# Antibody Fv design against the OCT domain of Obg

The target is the OCT domain of the GTPase Obg from Anoxybacillus flavithermus: KLEKEEAPFHITRDDDGTFILSGEKIEKLFKMTDFSREESVRRFARQLRSLGVDDALRARGAKDGDIVKLLNYEFEFVD

Starting Fv, with heavy and light chains each numbered sequentially: VH: QVQLQQSGPELVRPGVSVKISCKGSGYFFAQNSMHWVKQSHAESLEWIGVINPILFRTNYNQKFKDKATMTVDISSSTAYLELARLTSEDSAIYYCARSNVALRSLDYWGQGTLVTVSS VL: DIVMTQTPKFLLVSAGDKVTITCKASQSVDNYLTWYQQKPGQSPKLLIYYANKRYAGVPDRFTGSGYGTDFTFTISTVQAEDLAVYFCQQRESRDRTFGGGTKVEIK

The predicted pose of the binder on its target:
């Protein structure tokens, strides 16, 4: 039985070593998040954990302090 | 302009807890991780930990994992450091410092909060 | 943990002198090495990042060099206002270790 292989996100790296997080689903989740509201941010965080974003970044070699970019935002990878 | 404003000095007795605040302004608070640093004397800086406001991820220096708890309140753009079961060894100045991840460095620091634990 | 050994601990110099401070890491930190300045009564300020890049507004007299385990911070012509404690910090590993600091005083 083949599940849809459409990944909910993709990880690429630019020349500076920044991890670029992209994909229709994860970008939609990010855009739907109100980052001024605590509960909205907590929901976004749970959704990223459920999708395995941390594990995927780690598998691609991300270490504490590396740069992760999603759309126009850059943030610190915290392992 | 970026500013980190910390709560005022604390004079407390051994065994109690304190909670230090650090209010960020002049930038998008949730975009930058916040670090906490302990200064016991002029030539002693120790990294306590980091909190990522977007993901609510924390990482602590092992020395402080049973002492310190970092939290954030996104709606008020404020980071907190709670120190538990204080002893005289916890007397120090505590700084919050904003991470500039592109520079792998702490580009703005709060003014420091002096914690004095008296017997 | 990566140990950062910073030397010397103390320098007493005259205005115009060259100041050289070193940090040695117990294992490679690549170029993820930062230098901070802390003047009396103030919080630390970022001077040099990625071992050798000056932060905005930092005067040319402050330079850094090194890669791997051996790093050098130099003030080419020290001025009275450079009286401070200087710290290195590594950001390669999760422990984000600071060096022990170097107090620079001006005669």
């Amino acid at each position: 039985k083949l599940e849809k292989e459409e990944a909910p996100f993709h990880i690429t790296r630019d020349d500076d070593g920044t991890f670029i997080l992209s994909g229709e689903k994860i970008e939609k989740l990010f855009k739907m998040t109100d980052f001024s509201r605590e509960e909205s941010v907590r929901r976004f965080a749970r959704q990223l954990r459920s999708l395995g974003v941390d594990d995927a970044l780690r598998a691609r070699g991300a270490k504490d302090g590396d740069i992760v970019k999603l759309l126009n935002y850059e943030f610190e990878f915290v392992d | 302009q970026v500013q980190l404003q910390q709560s005022g000095p604390e004079l407390v007795r051994p065994g109690v807890s304190v909670k230090i605040s650090c209010k960020g302004s002049g930038y998008f608070f949730a975009q930058n991780s916040m670090h906490w640093v302990k200064q016991s004397h002029a030539e002693s800086l120790e990294w306590i930990g980091v909190i990522n406001p977007i993901l609510f991820r924390t990482n602590y220096n092992q020395k402080f994992k049973d002492k310190a708890t970092m939290t954030v309140d996104i709606s008020s753009s404020t980071a907190y450091l709670e120190l538990a079961r204080l002893t005289s060894e916890d007397s120090a100045i505590y700084y919050c410092a904003r991470s500039n991840v592109a520079l792998r460095s702490l580009d703005y620091w709060g003014q420091g909060t002096l914690v004095t634990v008296s017997s | 943990d990566i140990v950062m050994t910073q030397t010397p601990k103390f320098l007493l110099v005259s205005a115009g002198d060259k100041v050289t401070i070193t940090c040695k890491a117990s294992q490679s930190v690549d170029n993820y090495l930062t230098w901070y300045q802390q003047k009396p009564g103030q919080s630390p300020k970022l001077l040099i990042y990625y071992a050798n890049k000056r932060y905005a507004g930092v005067p040319d007299r402050f330079t850094g060099s090194g890669y791997g385990t051996d790093f050098t911070f130099t003030i080419s012509t020290v001025q009275a206002e450079d009286l401070a404690v200087y710290f290195c910090q590594q950001r390669e590993s999760r422990d984000r270790t600071f060096g022990g600091g170097t107090k620079v005083e001006i005669k």

All structures and binding effects here are computed, not measured.

1. The first variant has leucine in place of heavy Phe56 and isoleucine in place of heavy Arg57, and its predicted binding is far weaker than the starting design's. In CDR-H2, Phe56 lies against target Glu38, Val41 and Arg42, while Arg57 forms a salt bridge with target Asp54. The variant cannot be placed reliably on the target, and neither swap can be blamed alone. The start remains the working design.

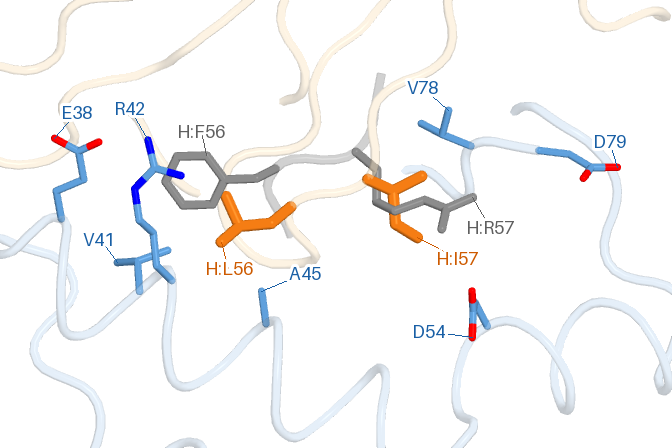
Leucine and isoleucine in place of heavy Phe56 and Arg57, with old side chains gray, new ones orange, and target residues including Glu38 and Asp54 blue. Only one of the repeated predictions is pictured each time, with dashes for its possible hydrogen bonds; the text follows the consensus of the predictions, so the two can differ.

2. With proline in place of heavy Ser99 and alanine in place of light Glu92, the Fv is predicted to bind about as tightly as the working design. Heavy CDR-H3 loses a hydrogen bond to target Glu76, and light CDR-L3 loses a salt bridge to target Lys63. Neither contact seems essential, but the swaps are not kept.

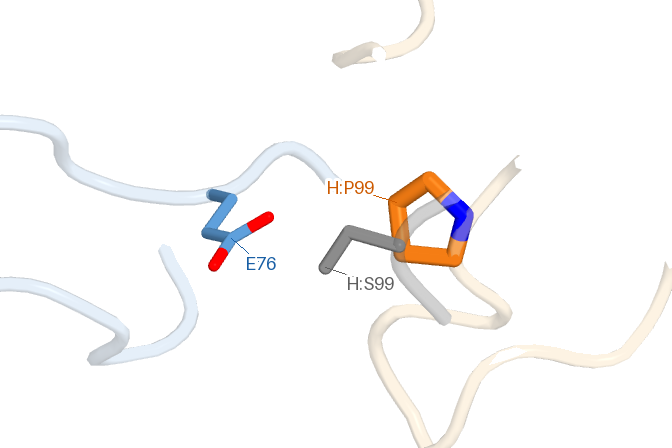
Proline in place of heavy Ser99, beside target Glu76.

3. For lysine in place of heavy Arg57 and tyrosine in place of light Glu92, the prediction is essentially unchanged binding. Lysine keeps the salt bridge to target Asp54, though not the hydrogen bond to the backbone of target Val78. The light chain's bridge to target Lys63 again appears dispensable. The working design stays as it is.

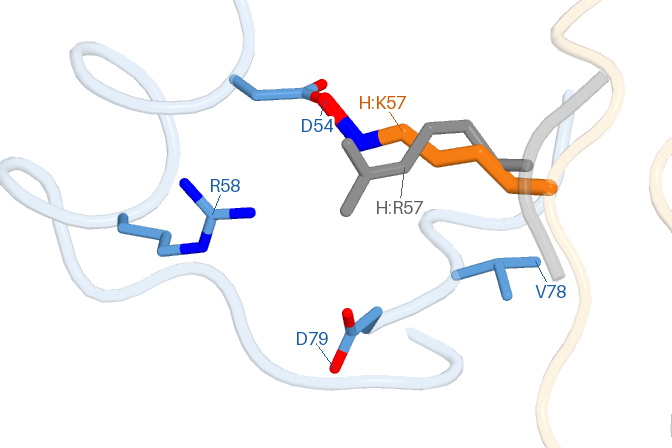
Lysine in place of heavy Arg57, near target Asp54, Arg58 and Val78.

4. Introducing tyrosine in place of heavy Phe56 improves the predicted affinity. The ring still rests against target Glu38 and Arg42 and now hydrogen-bonds to Glu38, suggesting that a polar group suits this charged helical surface. Contacts shift elsewhere too, with heavy Gln31 and Ile54 reaching target Phe75. This variant becomes the working design.

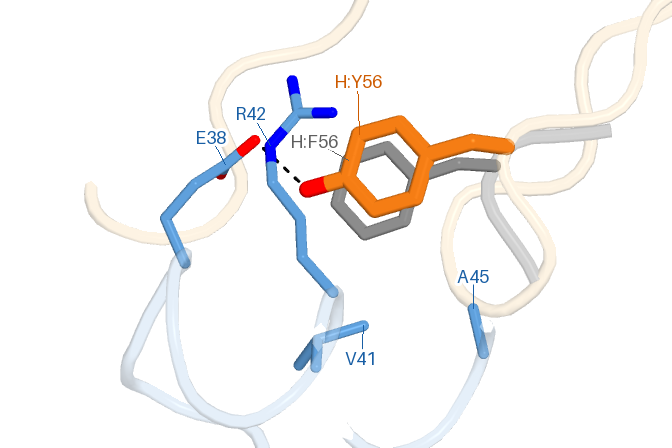
Tyrosine in place of heavy Phe56, near target Glu38, Val41 and Arg42.

5. This variant carries phenylalanine in place of heavy Asn59 and leucine in place of light Glu92, and its modelled binding is far weaker. No dependable complex emerges, and both swaps are dropped. Asn59, in CDR-H2, hydrogen-bonds to target Asp64, which a phenyl ring cannot do. Since earlier variants tolerate losing light Glu92, the heavy swap is the likelier cause.

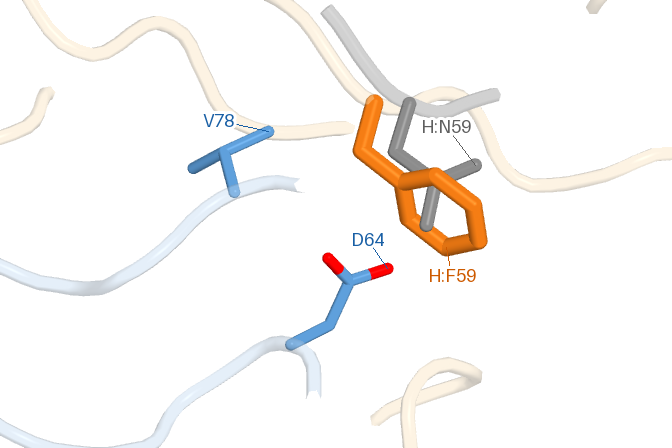
Phenylalanine in place of heavy Asn59, near target Asp64 and Val78.

6. With tyrosine in place of heavy Arg57 and valine in place of light Tyr50, the Fv is expected to bind far less tightly. The new tyrosine hydrogen-bonds to target Asp54 but cannot reproduce arginine's salt bridges to target Asp54 and Asp79. Light Tyr50, in CDR-L2, only grazes target Ile67, so the lost charge is the more plausible explanation. Neither swap is kept.

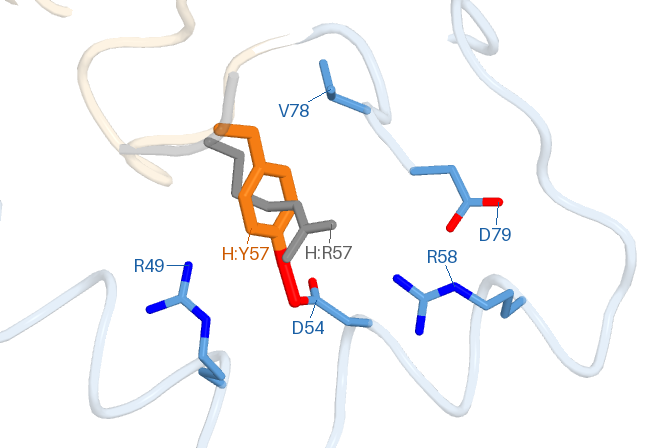
Tyrosine in place of heavy Arg57, near target Asp54, Val78 and Asp79.

7. For arginine in place of heavy Tyr56 and lysine in place of heavy Val101, the prediction is greatly weakened binding. The arginine pairs with target Glu38 but sits near the like charge of target Arg42. In CDR-H3, the lysine brings a charge against nonpolar target Ile67 and Phe75 and loses valine's contact with target Glu76. Either could be costly, and both are discarded.

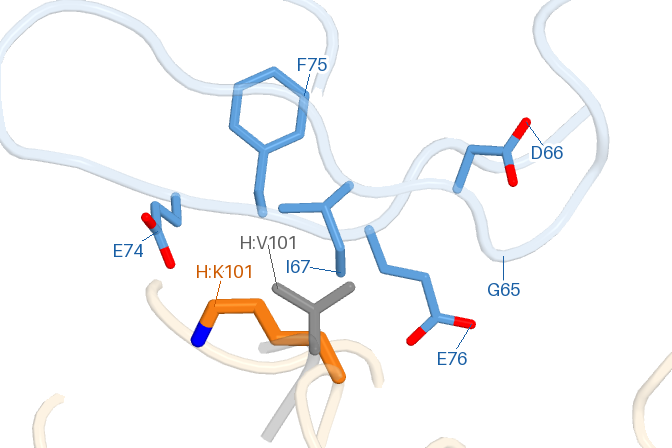
Lysine in place of heavy Val101, near target Ile67, Phe75 and Glu76.

8. Together, glycine in place of heavy Gln31 and leucine in place of heavy Ile54 give a higher computed affinity. Glycine, in CDR-H1, gives up packing against target Tyr73 and Phe75 and a hydrogen bond to the backbone of target Glu74. Leucine keeps isoleucine's partners, target Phe35, Phe44 and Phe75. It may fit this aromatic cluster better, but the contacts do not explain the gain. Both swaps enter the working design.

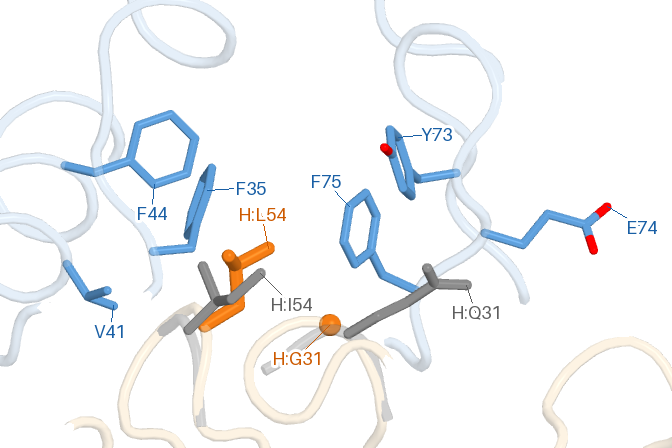
Leucine and glycine in place of heavy Ile54 and Gln31, near target Phe35, Phe44, Tyr73 and Phe75.

9. Here lysine in place of heavy Arg57 is assessed alone, and predicted binding is on par with the working design. Lysine retains the bridge to target Asp54 and the contact with target Val78, losing the bridge to target Asp79. A positive charge on a long side chain appears sufficient. Arginine stays.

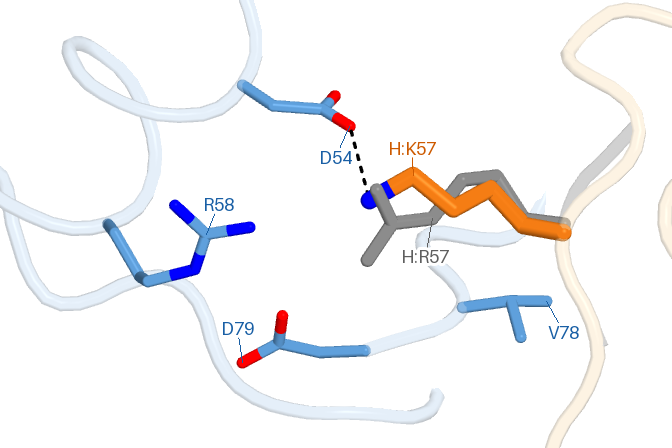
Lysine in place of heavy Arg57, near target Asp54, Val78 and Asp79.

10. The variant with histidine in place of heavy Arg104 is predicted to bind far less tightly. This CDR-H3 arginine forms a salt bridge with target Asp66 and a hydrogen bond to the backbone of target Gly65. Histidine, shorter and mostly neutral, makes neither, so reach and charge probably matter here. The swap is dropped.

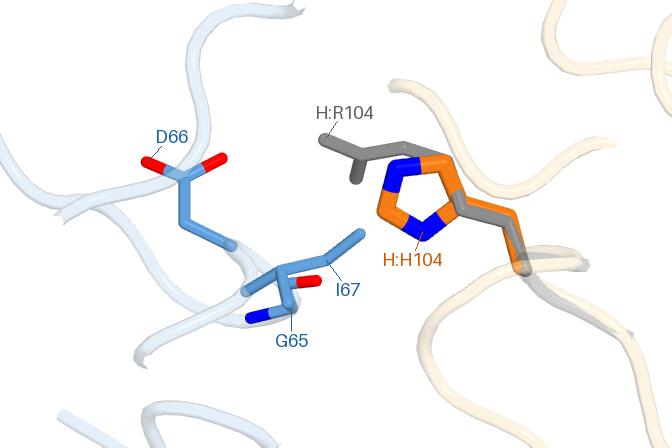
Histidine in place of heavy Arg104, near target Gly65, Asp66 and Ile67.

11. For tyrosine in place of heavy Asn59, the computed result is much weaker binding. Asparagine sits against target Asp64 and hydrogen-bonds to it, whereas the variant has no trustworthy bound structure. Taken with variant 5, this suggests that the site does not accept an aromatic ring, even one with a hydroxyl. Asparagine is retained.

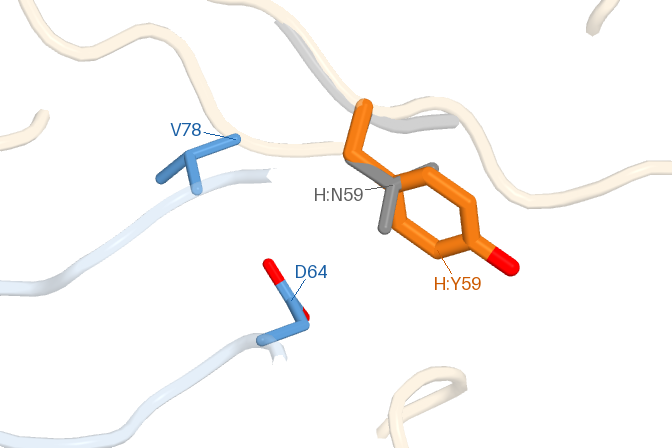
Tyrosine in place of heavy Asn59, near target Asp64 and Val78.

12. Introducing tyrosine in place of heavy Phe28 and valine in place of heavy Leu54 sharply lowers the predicted affinity. Phe28, in CDR-H1, lies among target Phe30, Phe35, Tyr73 and Phe75, and Leu54 shares that aromatic patch. An added hydroxyl or a shorter side chain could spoil the packing, but the modelled complex is too uncertain to tell. Neither swap is kept.

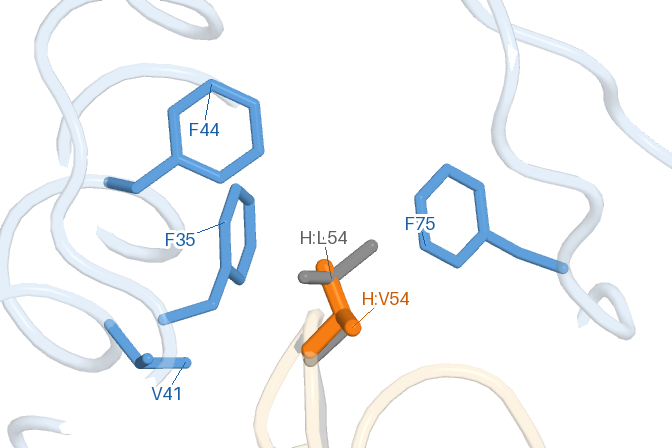
Valine in place of heavy Leu54, near target Phe35, Phe44 and Phe75.

13. This variant has tyrosine in place of light Arg91, and its predicted binding is far weaker than the working design's. The CDR-L3 arginine forms a salt bridge with target Glu76, which tyrosine only brushes. Charge pairing with this glutamate seems to matter more than the hydrogen bond lost in variant 2. Arginine stays.

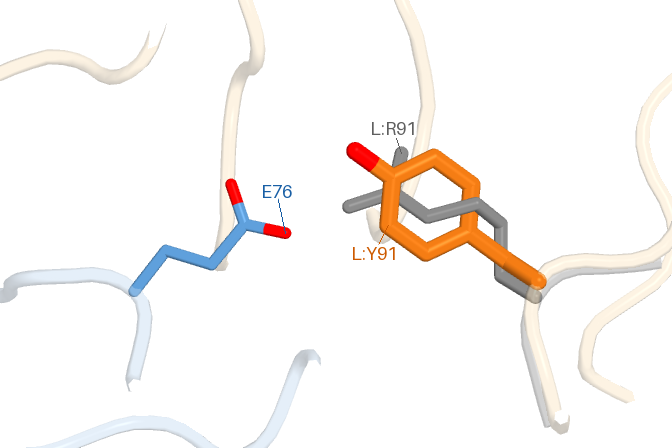
Tyrosine in place of light Arg91, beside target Glu76.

14. With leucine in place of both heavy Phe28 and heavy Ala102, the Fv is expected to bind less tightly. Leu28 keeps target Phe35 but loses target Phe30, Tyr73 and Phe75. In CDR-H3, Leu102 settles against target Ile67 and Glu74, which alanine hardly reaches. The lost aromatic packing may outweigh that addition, though the swaps are not tested apart. Both are dropped.

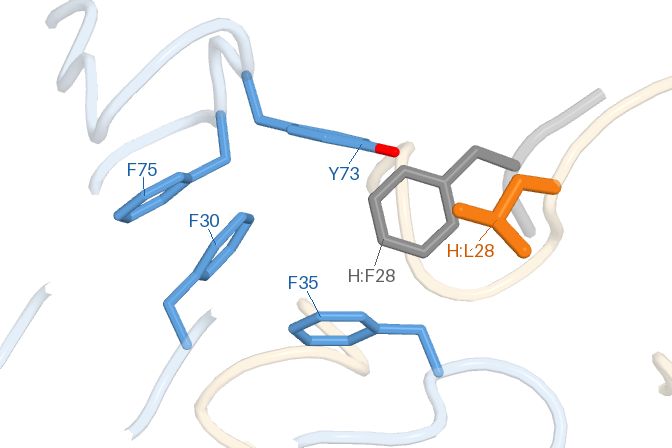
Leucine in place of heavy Phe28, near target Phe30, Phe35, Tyr73 and Phe75.

15. For arginine in place of heavy Ser33 and serine in place of light Arg91, the prediction is greatly weakened binding. Both original residues contact target Glu76, and the variant yields no reliable complex. Losing the light-chain salt bridge could be enough, as variant 13 suggests, and an arginine in CDR-H1 apparently cannot stand in for it. The working design is unchanged.

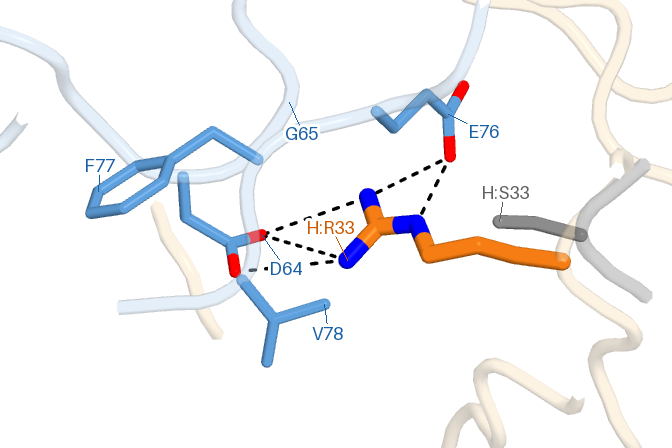
Arginine in place of heavy Ser33, near target Asp64, Glu76 and Val78.

16. Together, serine in place of heavy Asn52 and asparagine in place of heavy Tyr56 improve the modelled affinity. Serine still touches target Val78 but loses the hydrogen bond to the backbone of target Glu76. Asn56 gives up tyrosine's contacts and only skims target Ala45 and Arg49. Meanwhile heavy Leu55 shifts from target Leu48 to target Phe75 and Phe77, so the gain may come from a repacked CDR-H2. Both swaps join the working design, with neither credited alone.

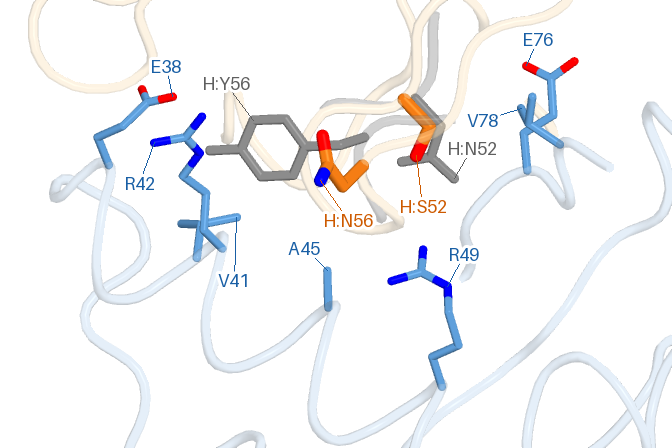
Asparagine and serine in place of heavy Tyr56 and Asn52, near target Glu38, Ala45, Arg49 and Val78.

17. This variant carries glycine in place of heavy Ser52 and threonine in place of heavy Val101, and its computed binding is far weaker. Glycine scarcely reaches target Val78, and heavy Leu55 loses target Phe75 and Phe77. Threonine keeps valine's contacts but brings a hydroxyl to a partly nonpolar site. A looser loop or that added polarity could be responsible, and both swaps are discarded.

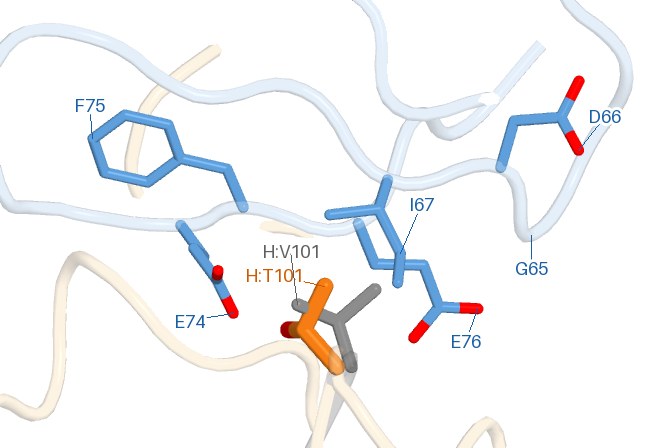
Threonine in place of heavy Val101, near target Ile67, Phe75 and Glu76.

18. With lysine in place of heavy Arg57, the Fv is predicted to bind about as tightly as the working design. Arginine here pairs with target Asp79 and hydrogen-bonds to the backbone of target Val78 and Asp79. Lysine pairs with target Asp54 instead, suggesting that either acidic partner will serve. Arginine is kept.

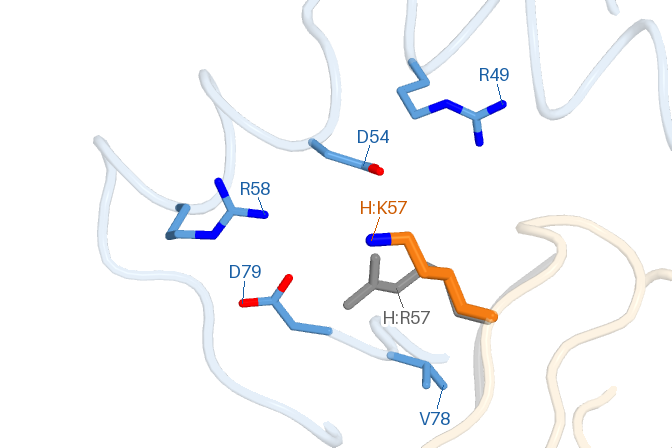
Lysine in place of heavy Arg57, near target Arg49, Asp54, Val78 and Asp79.

The best design is variant 16, predicted to bind far better than the start. It carries Gly31, Ser52, Leu54 and Asn56 in the heavy chain, with the light chain unchanged.

Final sequence: VH: QVQLQQSGPELVRPGVSVKISCKGSGYFFAGNSMHWVKQSHAESLEWIGVISPLLNRTNYNQKFKDKATMTVDISSSTAYLELARLTSEDSAIYYCARSNVALRSLDYWGQGTLVTVSS VL: DIVMTQTPKFLLVSAGDKVTITCKASQSVDNYLTWYQQKPGQSPKLLIYYANKRYAGVPDRFTGSGYGTDFTFTISTVQAEDLAVYFCQQRESRDRTFGGGTKVEIK

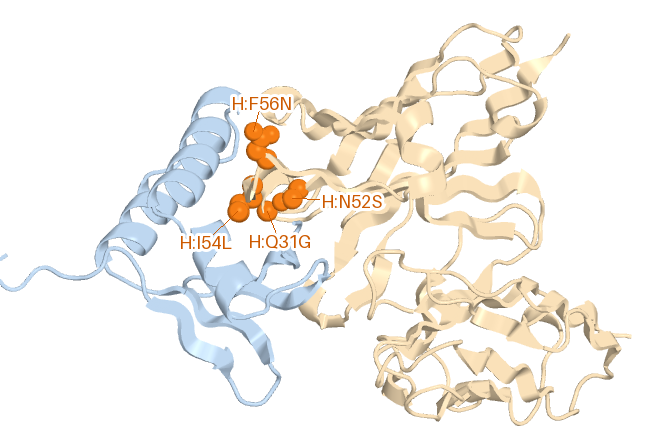
The final complex, with the target pale blue, the binder pale orange and side chains that differ from the start as orange spheres.

The predictions favor a binder that meets this target's acidic residues with long, positive side chains. The clearest cases are light Arg91 at target Glu76 and heavy Arg104 at target Asp66. Heavy position 57 takes arginine or lysine near target Asp54 and Asp79. Light Arg96 and heavy His35 also engage target Glu76, though neither is varied, and target Asp64 is best served by the small, polar heavy Asn59.

The predictions also favor nonpolar cover for the target's aromatic patch and Ile67: phenylalanine at heavy 28, leucines at heavy 54 and 55, and valine at heavy 101. That evidence comes from contacts and paired swaps, so it is less direct. Heavy 31 and 56 need little contact with the target, and heavy 99 and light 92 appear tolerant. The changes to avoid are neutral residues at the key positive positions, aromatic rings at heavy 59 and, more tentatively, glycine at heavy 52 or smaller or more polar side chains at heavy 28, 54 and 101.